# A nanobody against a DUF559 domain-containing protein from Phnomibacter ginsenosidimutans

The target is a DUF559 domain-containing protein from the bacterium Phnomibacter ginsenosidimutans, and the chain modelled may be one domain of it. The label DUF marks a domain of unknown function. The binder is a nanobody, a single antibody domain that meets its target mainly through three loops, CDR1, CDR2 and CDR3. Both structures and outcomes were computed with a model; nothing was measured in the laboratory. Residues are numbered sequentially along each chain.

Target sequence: MLHGTAPQIFEAAKQLRNEMTAAEQLLWQFLKLDRKGLKFRRQHAIGIYVADFYCHKAKLVIELDGSVHDNPEVAERDAVREKDLKEWGYTIIRFNNKEVFGNVESVVNEIRRITNEIIKSNHNNQ

Starting nanobody sequence: QVQLQESGGGLVQPGGSLRLSCAASGDLSNLIGMGWYRQAPGHQRELVAVKFNSGSIIYTESVKGRFTISRDNARKMVYLQMNSLKPEDTAVYYCNAGLDPEWGGLLLIKSYWGQGTQVTVSS

Computed backbone of the complex, before any changes:
């Protein structure tokens, strides 16, 4: 069961998927390609939070950050969210929108590298 | 290997129009999409528009409604129609092609770039 995901959270995730930014839409065009069973989801609900992108096989959360995260209240909420997700066993990686717009293929290749390393590590621990 | 050759840049007044063209040659197997990036002096390169082989099109926000990307797959061409040009559109515009050739283990997307064409919008 996803960490107590409520119907209101599923509706919020659906609305956010309809409002994805250009950077999110660009990255999604690459991540939606099924490569060796690496399935990514967008605007995926995890408990009370919504992940920009998610790979279940690696429990990997991928976040795109805009240029306006200078607000201390936003930064504090992000830190609490990150702590919660890490305690729940998720790995979180972040890219800023400028990286995506500047070289999306490099971002995708880094995401693929990290995802494969997590899965390889999980296999070795079995 | 893919070669990309841009054309159509130039000097234009604010409010004017330009049409950029890019011819692709070489092995386009596993092409994901083709598009346009731009780089102004002192700025990082940024996406302008991309048209994916799936038919999906992405524009950066600042050009929506003013720029139109199109492709002629038979001629291996991508175009950028730029209308209502503004001084902030001044940049070198680069054609880009992305290929995902992976059918096995390590997956690397290959990017190919043209040499760039200057667009200058000045009164």
């Amino acid at each position: 069961m996803l960490h107590g995901t409520a119907p209101q959270i599923f509706e919020a995730a659906k609305q956010l998927r309809n409002e994805m930014t250009a950077a999110e839409q660009l990255l999604w065009q690459f991540l939606k390609l099924d490569r060796k069973g690496l399935k990514f989801r967008r605007q995926h609900a995890i408990g009370i939070y919504v992940a920009d992108f998610y790979c279940h096989k690696a429990k990997l959360v991928i976040e795109l950050d805009g240029s306006v995260h200078d607000n201390p209240e936003v930064a504090e909420r992000d830190a609490v969210r990150e702590k919660d997700l890490k305690e729940w066993g998720y790995t979180i990686i972040r890219f800023n929108n400028k990286e995506v717009f500047g070289n999306v293929e490099s971002v995708v290749n880094e995401i693929r590298r990290i995802t494969n390393e997590i899965i390889k590590s999980n296999h070795n621990n079995q | 290997q893919v070669q990309l050759q841009e054309s159509g840049g130039g000097l234009v007044q604010p409010g004017g129009s330009l049409r950029l063209s890019c011819a692709a040659s070489g092995d386009l197997s596993n092409l994901i999409g083709m598009g346009w990036y731009r780089q102004a002096p002192g700025h990082q390169r940024e996406l302008v528009a991309v048209k994916f082989n799936s038919g999906s099109i992405i524009y950066t926000e600042s050009v929506k409604g003013r720029f139109t990307i199109s492709r002629d797959n038979a001629r291996k061409m991508v175009y950028l129609q730029m209308n209502s040009l503004k001084p902030e559109d001044t940049a070198v515009y680069y054609c880009n092609a992305g290929l995902d050739p992976e059918w096995g283990g390590l997956l690397l997307i290959k990017s190919y770039w043209g040499q760039g064409t200057q667009v200058t919008v000045s009164s």

The site on the target is built from two helical stretches and a loop. One stretch offers A22, Q25, L26, Q29 and F30; the other runs from F101 to N116 and includes V104, E105, V108, N109 and R112. The loop adds L33, R35 and K36. The surface is therefore mixed: greasy around L26, F30 and F101, positively charged at R35, K36 and R112, and negatively charged at E105.

In the starting model, the binder's I32 (CDR1), L47 (framework) and F52 and I58 (CDR2) covered the greasy part. CDR3 supplied D100 and E102 to the positive part, and L107, L108, I109 and S111 to the second helix.

1. The first candidate carried two substitutions, I32F in CDR1 and V50D in CDR2. Predicted affinity fell sharply, and the starting design was kept. I32 had rested against the target's F30, while V50 had only grazed L26. With both changes, the model no longer placed the binder with confidence. An acid beside greasy L26 is one plausible cost, but the pair was tested together, so neither change can be blamed alone.

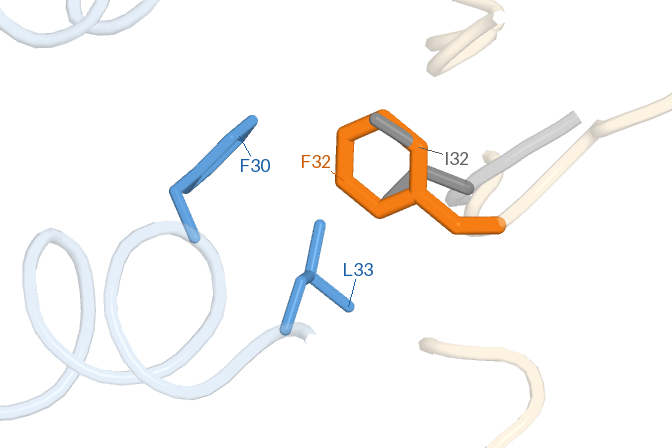
Close-up of I32F, with the old side chain in gray, the new one in orange and the target's F30 and L33 in blue. Only one of the repeated predictions is pictured each time, with dashes for its possible hydrogen bonds; only those that persist from model to model count as bonds in the text.

2. The next candidate made the substitution D100E in CDR3. It came out far behind in the prediction and was set aside. D100 had formed salt bridges with the target's R35 and R112 and lain against R35. Glutamate has the same charge, yet the modelled complex lost its well-defined arrangement. The extra length of the side chain may be what this spot could not absorb.

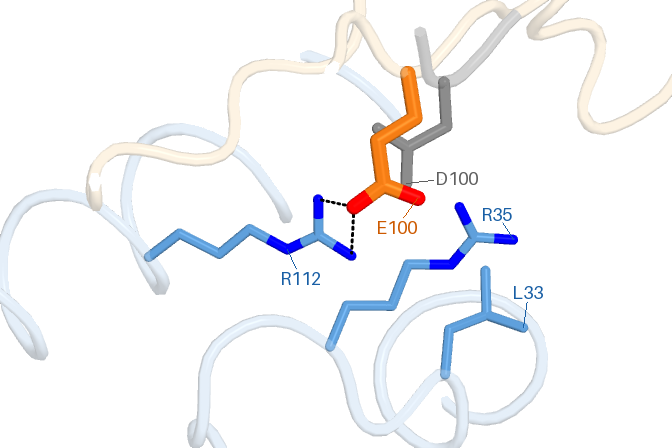
Close-up of D100E beside the target's L33, R35 and R112.

3. Here I32 in CDR1 was replaced by proline, I32P. The substitution was predicted to be severely damaging, and the best design so far was unchanged. Isoleucine had packed against F30 of the target; the proline version gave no reliable placement. Proline restricts the backbone, which may have disturbed the loop that presents this residue.

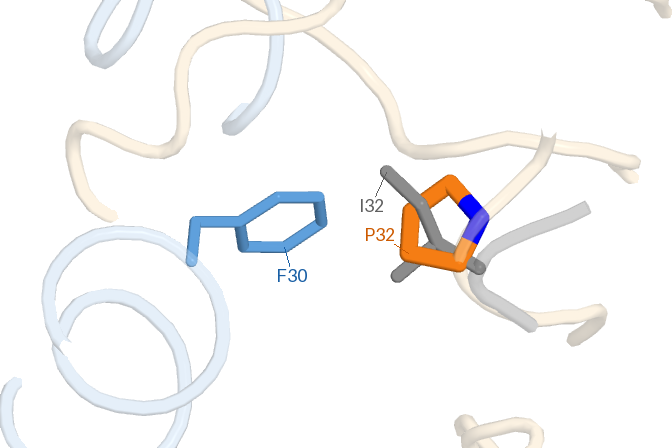
Close-up of I32P, laid onto the earlier design's pose, near the target's F30.

4. The fourth candidate carried E102Y in CDR3. It ranked much lower than the best design so far and was not carried forward. E102 had made a salt bridge to the target's R35, and its backbone had hydrogen-bonded to the same residue. Once tyrosine was in place, the model could not settle on a binding arrangement. Tyrosine is neutral, so loss of the negative charge facing R35 is a likely contributor.

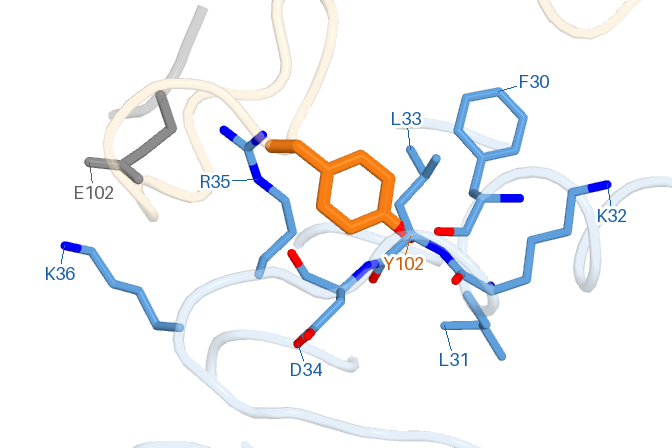
Close-up of E102Y, laid onto the earlier design's pose, with the target's F30 to K36 drawn.

5. S111G, near the end of CDR3, came next. This substitution was expected to hurt badly, and the starting design still stood. S111 had touched the target's E105 and hydrogen-bonded to it. The glycine version left the binder without a trustworthy position. Glycine has no side chain and loosens the backbone, so the loop may have lost some of its shape here.

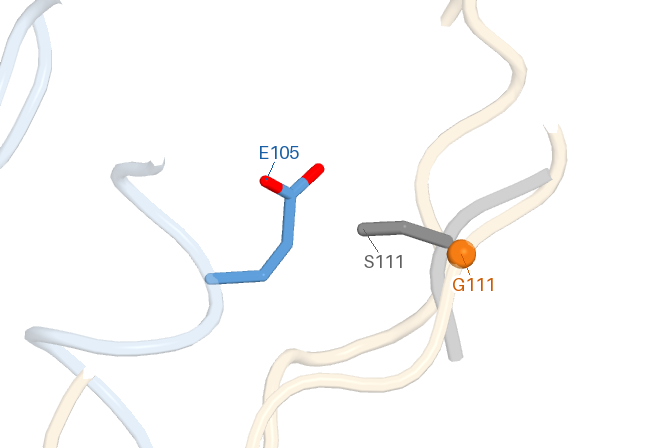
Close-up of S111G, laid onto the earlier design's pose, beside the target's E105.

6. In this candidate L107 of CDR3 became phenylalanine, L107F. Predicted affinity rose, and the candidate became the best design so far. L107 had packed against the target's R112. F107 instead lay against K36, while its backbone hydrogen-bonded to R112. An aromatic ring is broad and can sit well against a positively charged side chain, which may explain the gain.

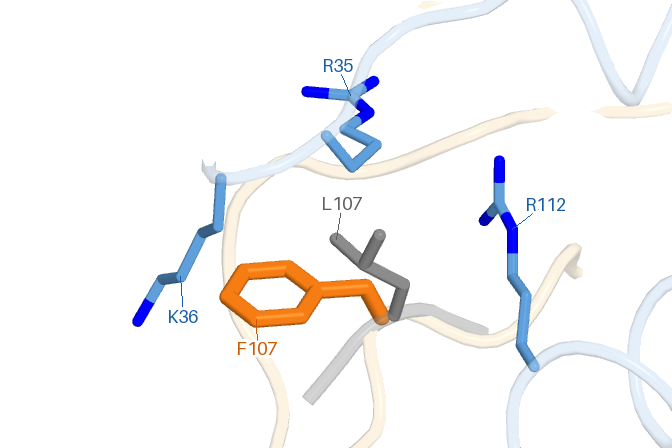
Close-up of L107F among the target's R35, K36 and R112.

7. Two substitutions were then combined, S56D in CDR2 and D100L in CDR3. The candidate came out behind in the prediction, so the L107F design was retained. D56 gained a hydrogen bond to the target's Q29 and a salt bridge with K32, where S56 had made only slight contact. The backbone of S111 also picked up a hydrogen bond to E105. Against this, L100 gave up the salt bridges to R35 and R112 and touched L33 instead. The lost charge pairing may have outweighed the new contacts, though the two changes were not separated.

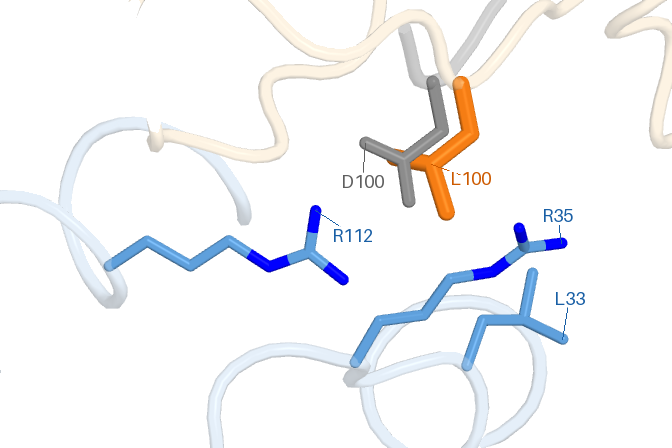
Close-up of D100L near the target's L33, R35 and R112.

8. This candidate joined G33L in CDR1 to S111A in CDR3. The pair was predicted to be advantageous and was carried forward. G33 had made no lasting contact, whereas the binder's new L33 packed against the target's F30. A111 kept its contact with E105 but gave up the serine's hydrogen bond, and I32 lost its touch on the target's own L33. Added greasy surface against F30 is a reasonable explanation, but the shares of the two substitutions remain unknown.

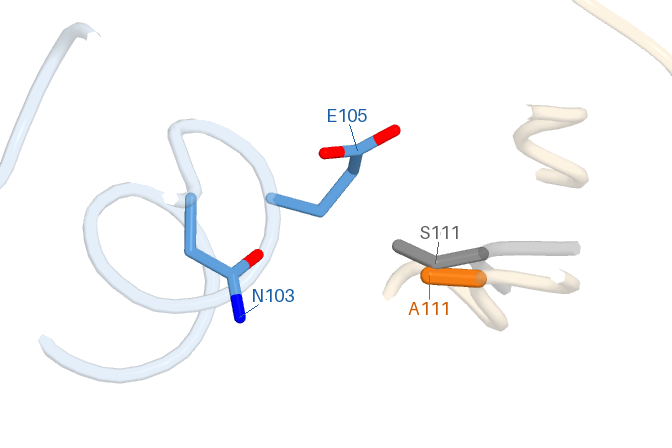
Close-up of S111A near the target's N103 and E105.

9. S56G, in CDR2, was tried alone. It ranked lower, and the best design so far was left as it was. S56 had hydrogen-bonded to the target's Q29; G56 scarcely met that residue. Glycine has no side chain to offer a polar partner, so the missing hydrogen bond probably accounts for at least part of the fall.

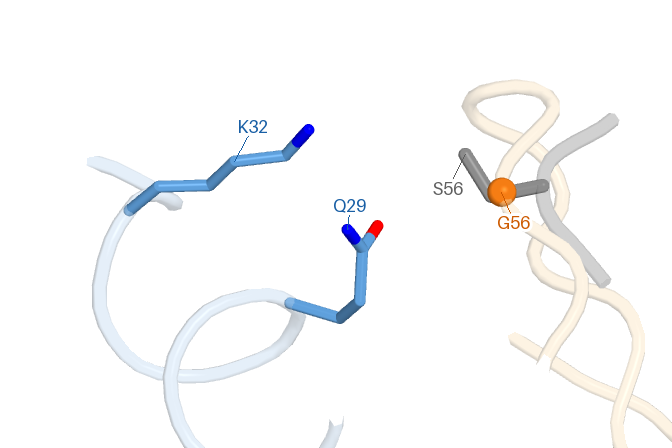
Close-up of S56G beside the target's Q29 and K32.

10. At position 100 in CDR3, aspartate was exchanged for arginine, D100R. Predicted affinity dropped steeply, and the substitution was discarded. D100 had been paired with R35 and R112 of the target. Arginine reverses the charge, and the model no longer found a dependable placement. Repulsion between like charges is the simplest inference.

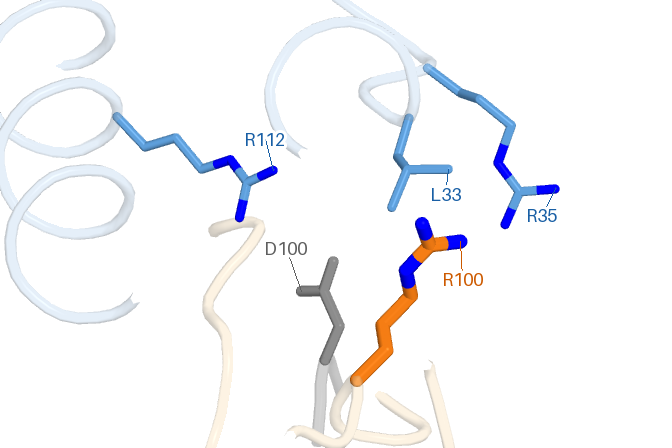
Close-up of D100R facing the target's L33, R35 and R112.

11. L106R placed an arginine elsewhere in CDR3. The candidate was predicted to be far weaker, and the best design so far remained in place. L106 had packed against the target's N116, and R106 found no lasting partner. A further positive charge may be unwelcome on a site already rich in them, but one lost contact hardly explains so large a fall.

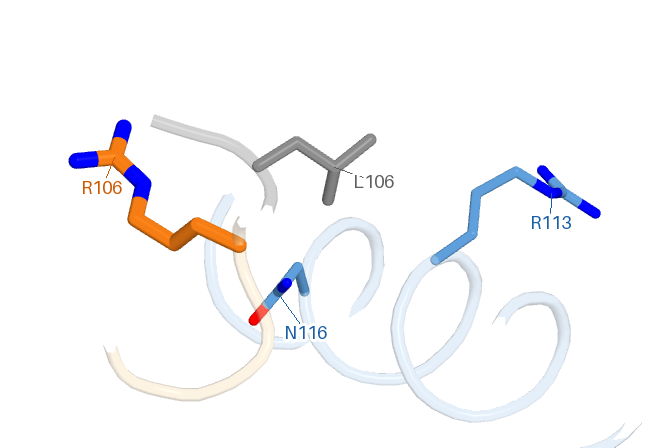
Close-up of L106R near the target's R113 and N116.

12. In the twelfth candidate, G98 at the start of CDR3 became lysine, G98K. The substitution was expected to help, and it was carried forward. G98 had only brushed the target's E105; K98 formed a salt bridge with it and also packed against F30 and V104. There were losses too: N96 no longer hydrogen-bonded to E105, and E102 gave up its salt bridge with R35. The opposite charges of lysine and E105, together with lysine's long carbon chain, probably made up for them.

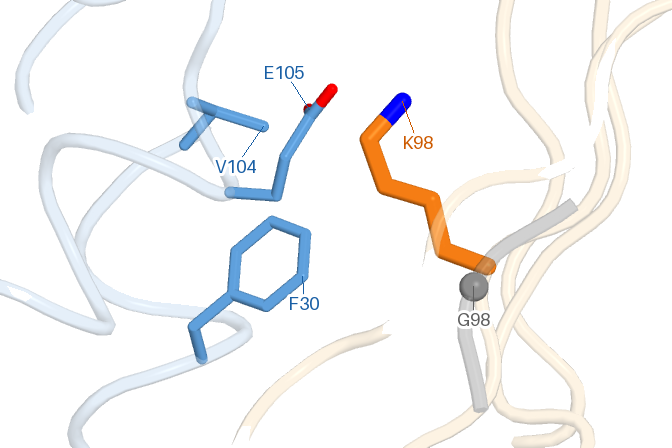
Close-up of G98K among the target's F30, V104 and E105.

13. I58V in CDR2 was paired with D100E in CDR3. The combination ranked lower and was dropped. V58 kept its contact with the target's L26 but lost Q25. E100 held both salt bridges, to R35 and R112, and also packed on R35, while F107 moved off that residue. The contacts alone do not account for the fall, and the pair leaves its source open.

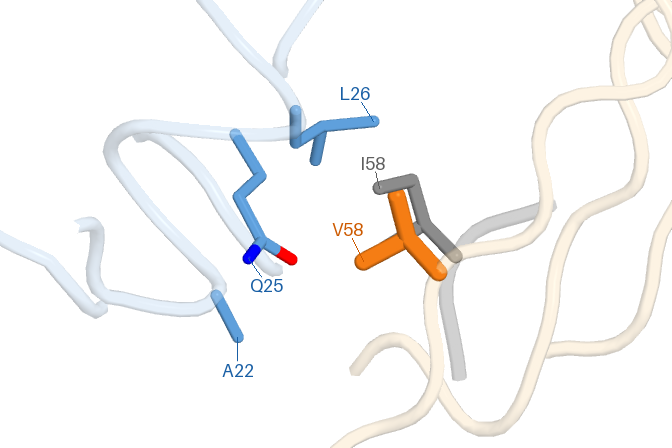
Close-up of I58V, from the candidate that also carried D100E, near the target's A22, Q25 and L26.

14. I58V was then tested by itself. It was predicted to be tolerated, with affinity about level, and the best design so far was kept. Again V58 packed on L26 and not on Q25. Valine is a slightly smaller greasy side chain, which fits so small an effect. The result also suggests that D100E caused most of the previous candidate's fall.

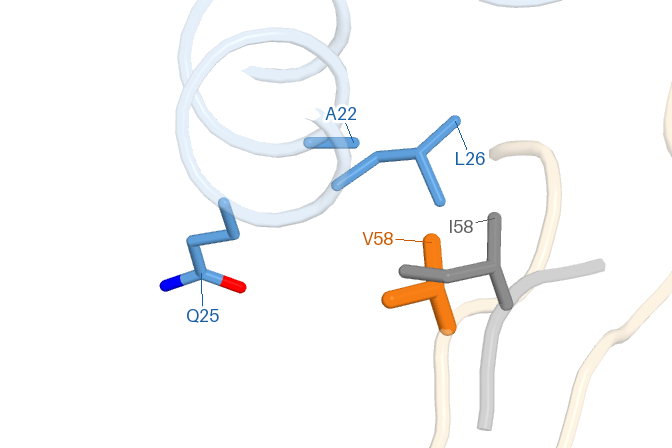
Close-up of I58V as a single substitution, near the target's A22, Q25 and L26.

15. The last candidate carried I32V in CDR1. In the prediction it came out neither clearly ahead nor behind, so it was not adopted. V32 still packed against the target's F30, and D100 gained a packing contact with R35. Valine keeps the branched, greasy character of isoleucine, which probably explains why so little changed.

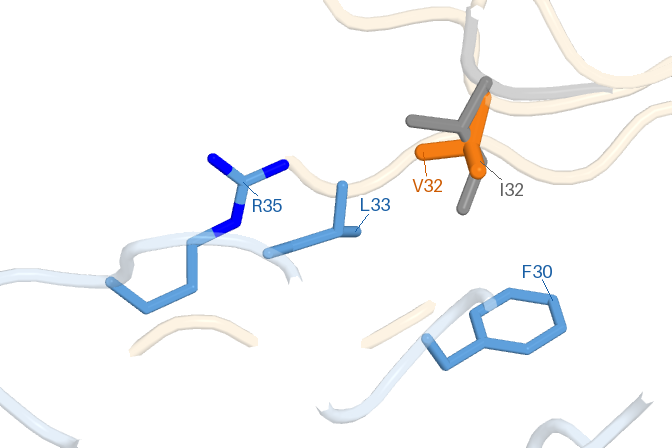
Close-up of I32V near the target's F30, L33 and R35.

The best design overall was the twelfth candidate, which carries G33L, G98K, L107F and S111A. It was predicted to be far better than the starting nanobody, with a confidently modelled interface.

Final nanobody sequence: QVQLQESGGGLVQPGGSLRLSCAASGDLSNLILMGWYRQAPGHQRELVAVKFNSGSIIYTESVKGRFTISRDNARKMVYLQMNSLKPEDTAVYYCNAKLDPEWGGLFLIKAYWGQGTQVTVSS

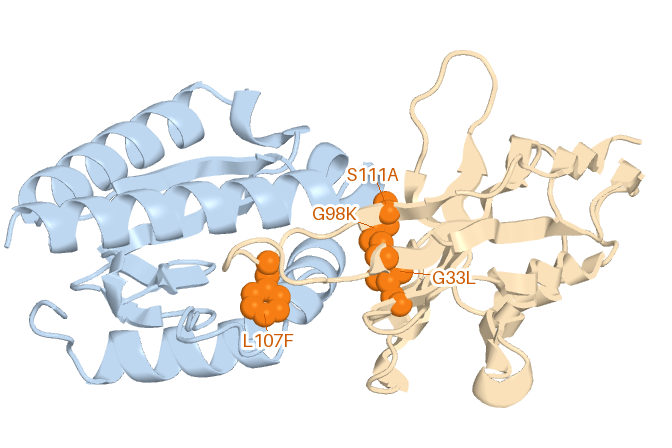
The whole final complex, with the target in pale blue, the binder in pale orange and the side chains that differ from the start shown as orange spheres.

What this target wants from a binder, as far as the predictions go, is a greasy patch flanked by well-placed charges. Around L26, F30 and F101, they favor greasy side chains: L47, F52, I58 and a branched one at 32, where isoleucine and valine ranked alike and proline did badly. Leucine at 33 adds contact with F30, though it was tested only alongside S111A.

Facing R35 and R112, position 100 favors aspartate. Arginine and the longer glutamate both fared worse, and leucine did so in a pair. Position 102 favors glutamate over tyrosine; in the final model it pairs with K36. Position 98 favors lysine, which reaches E105, and position 107 favors phenylalanine beside R35 and K36.

Smaller positions matter as well. Serine at 56 is preferred to glycine for its hydrogen bond to Q29. At 111, glycine is best avoided, while alanine was accepted in a pair that ranked higher. Leucine at 106 should not give way to arginine. In general, the predictions advise against placing positive charge near R35 and R112, and against assuming that a side chain of equal charge but different length will serve equally well.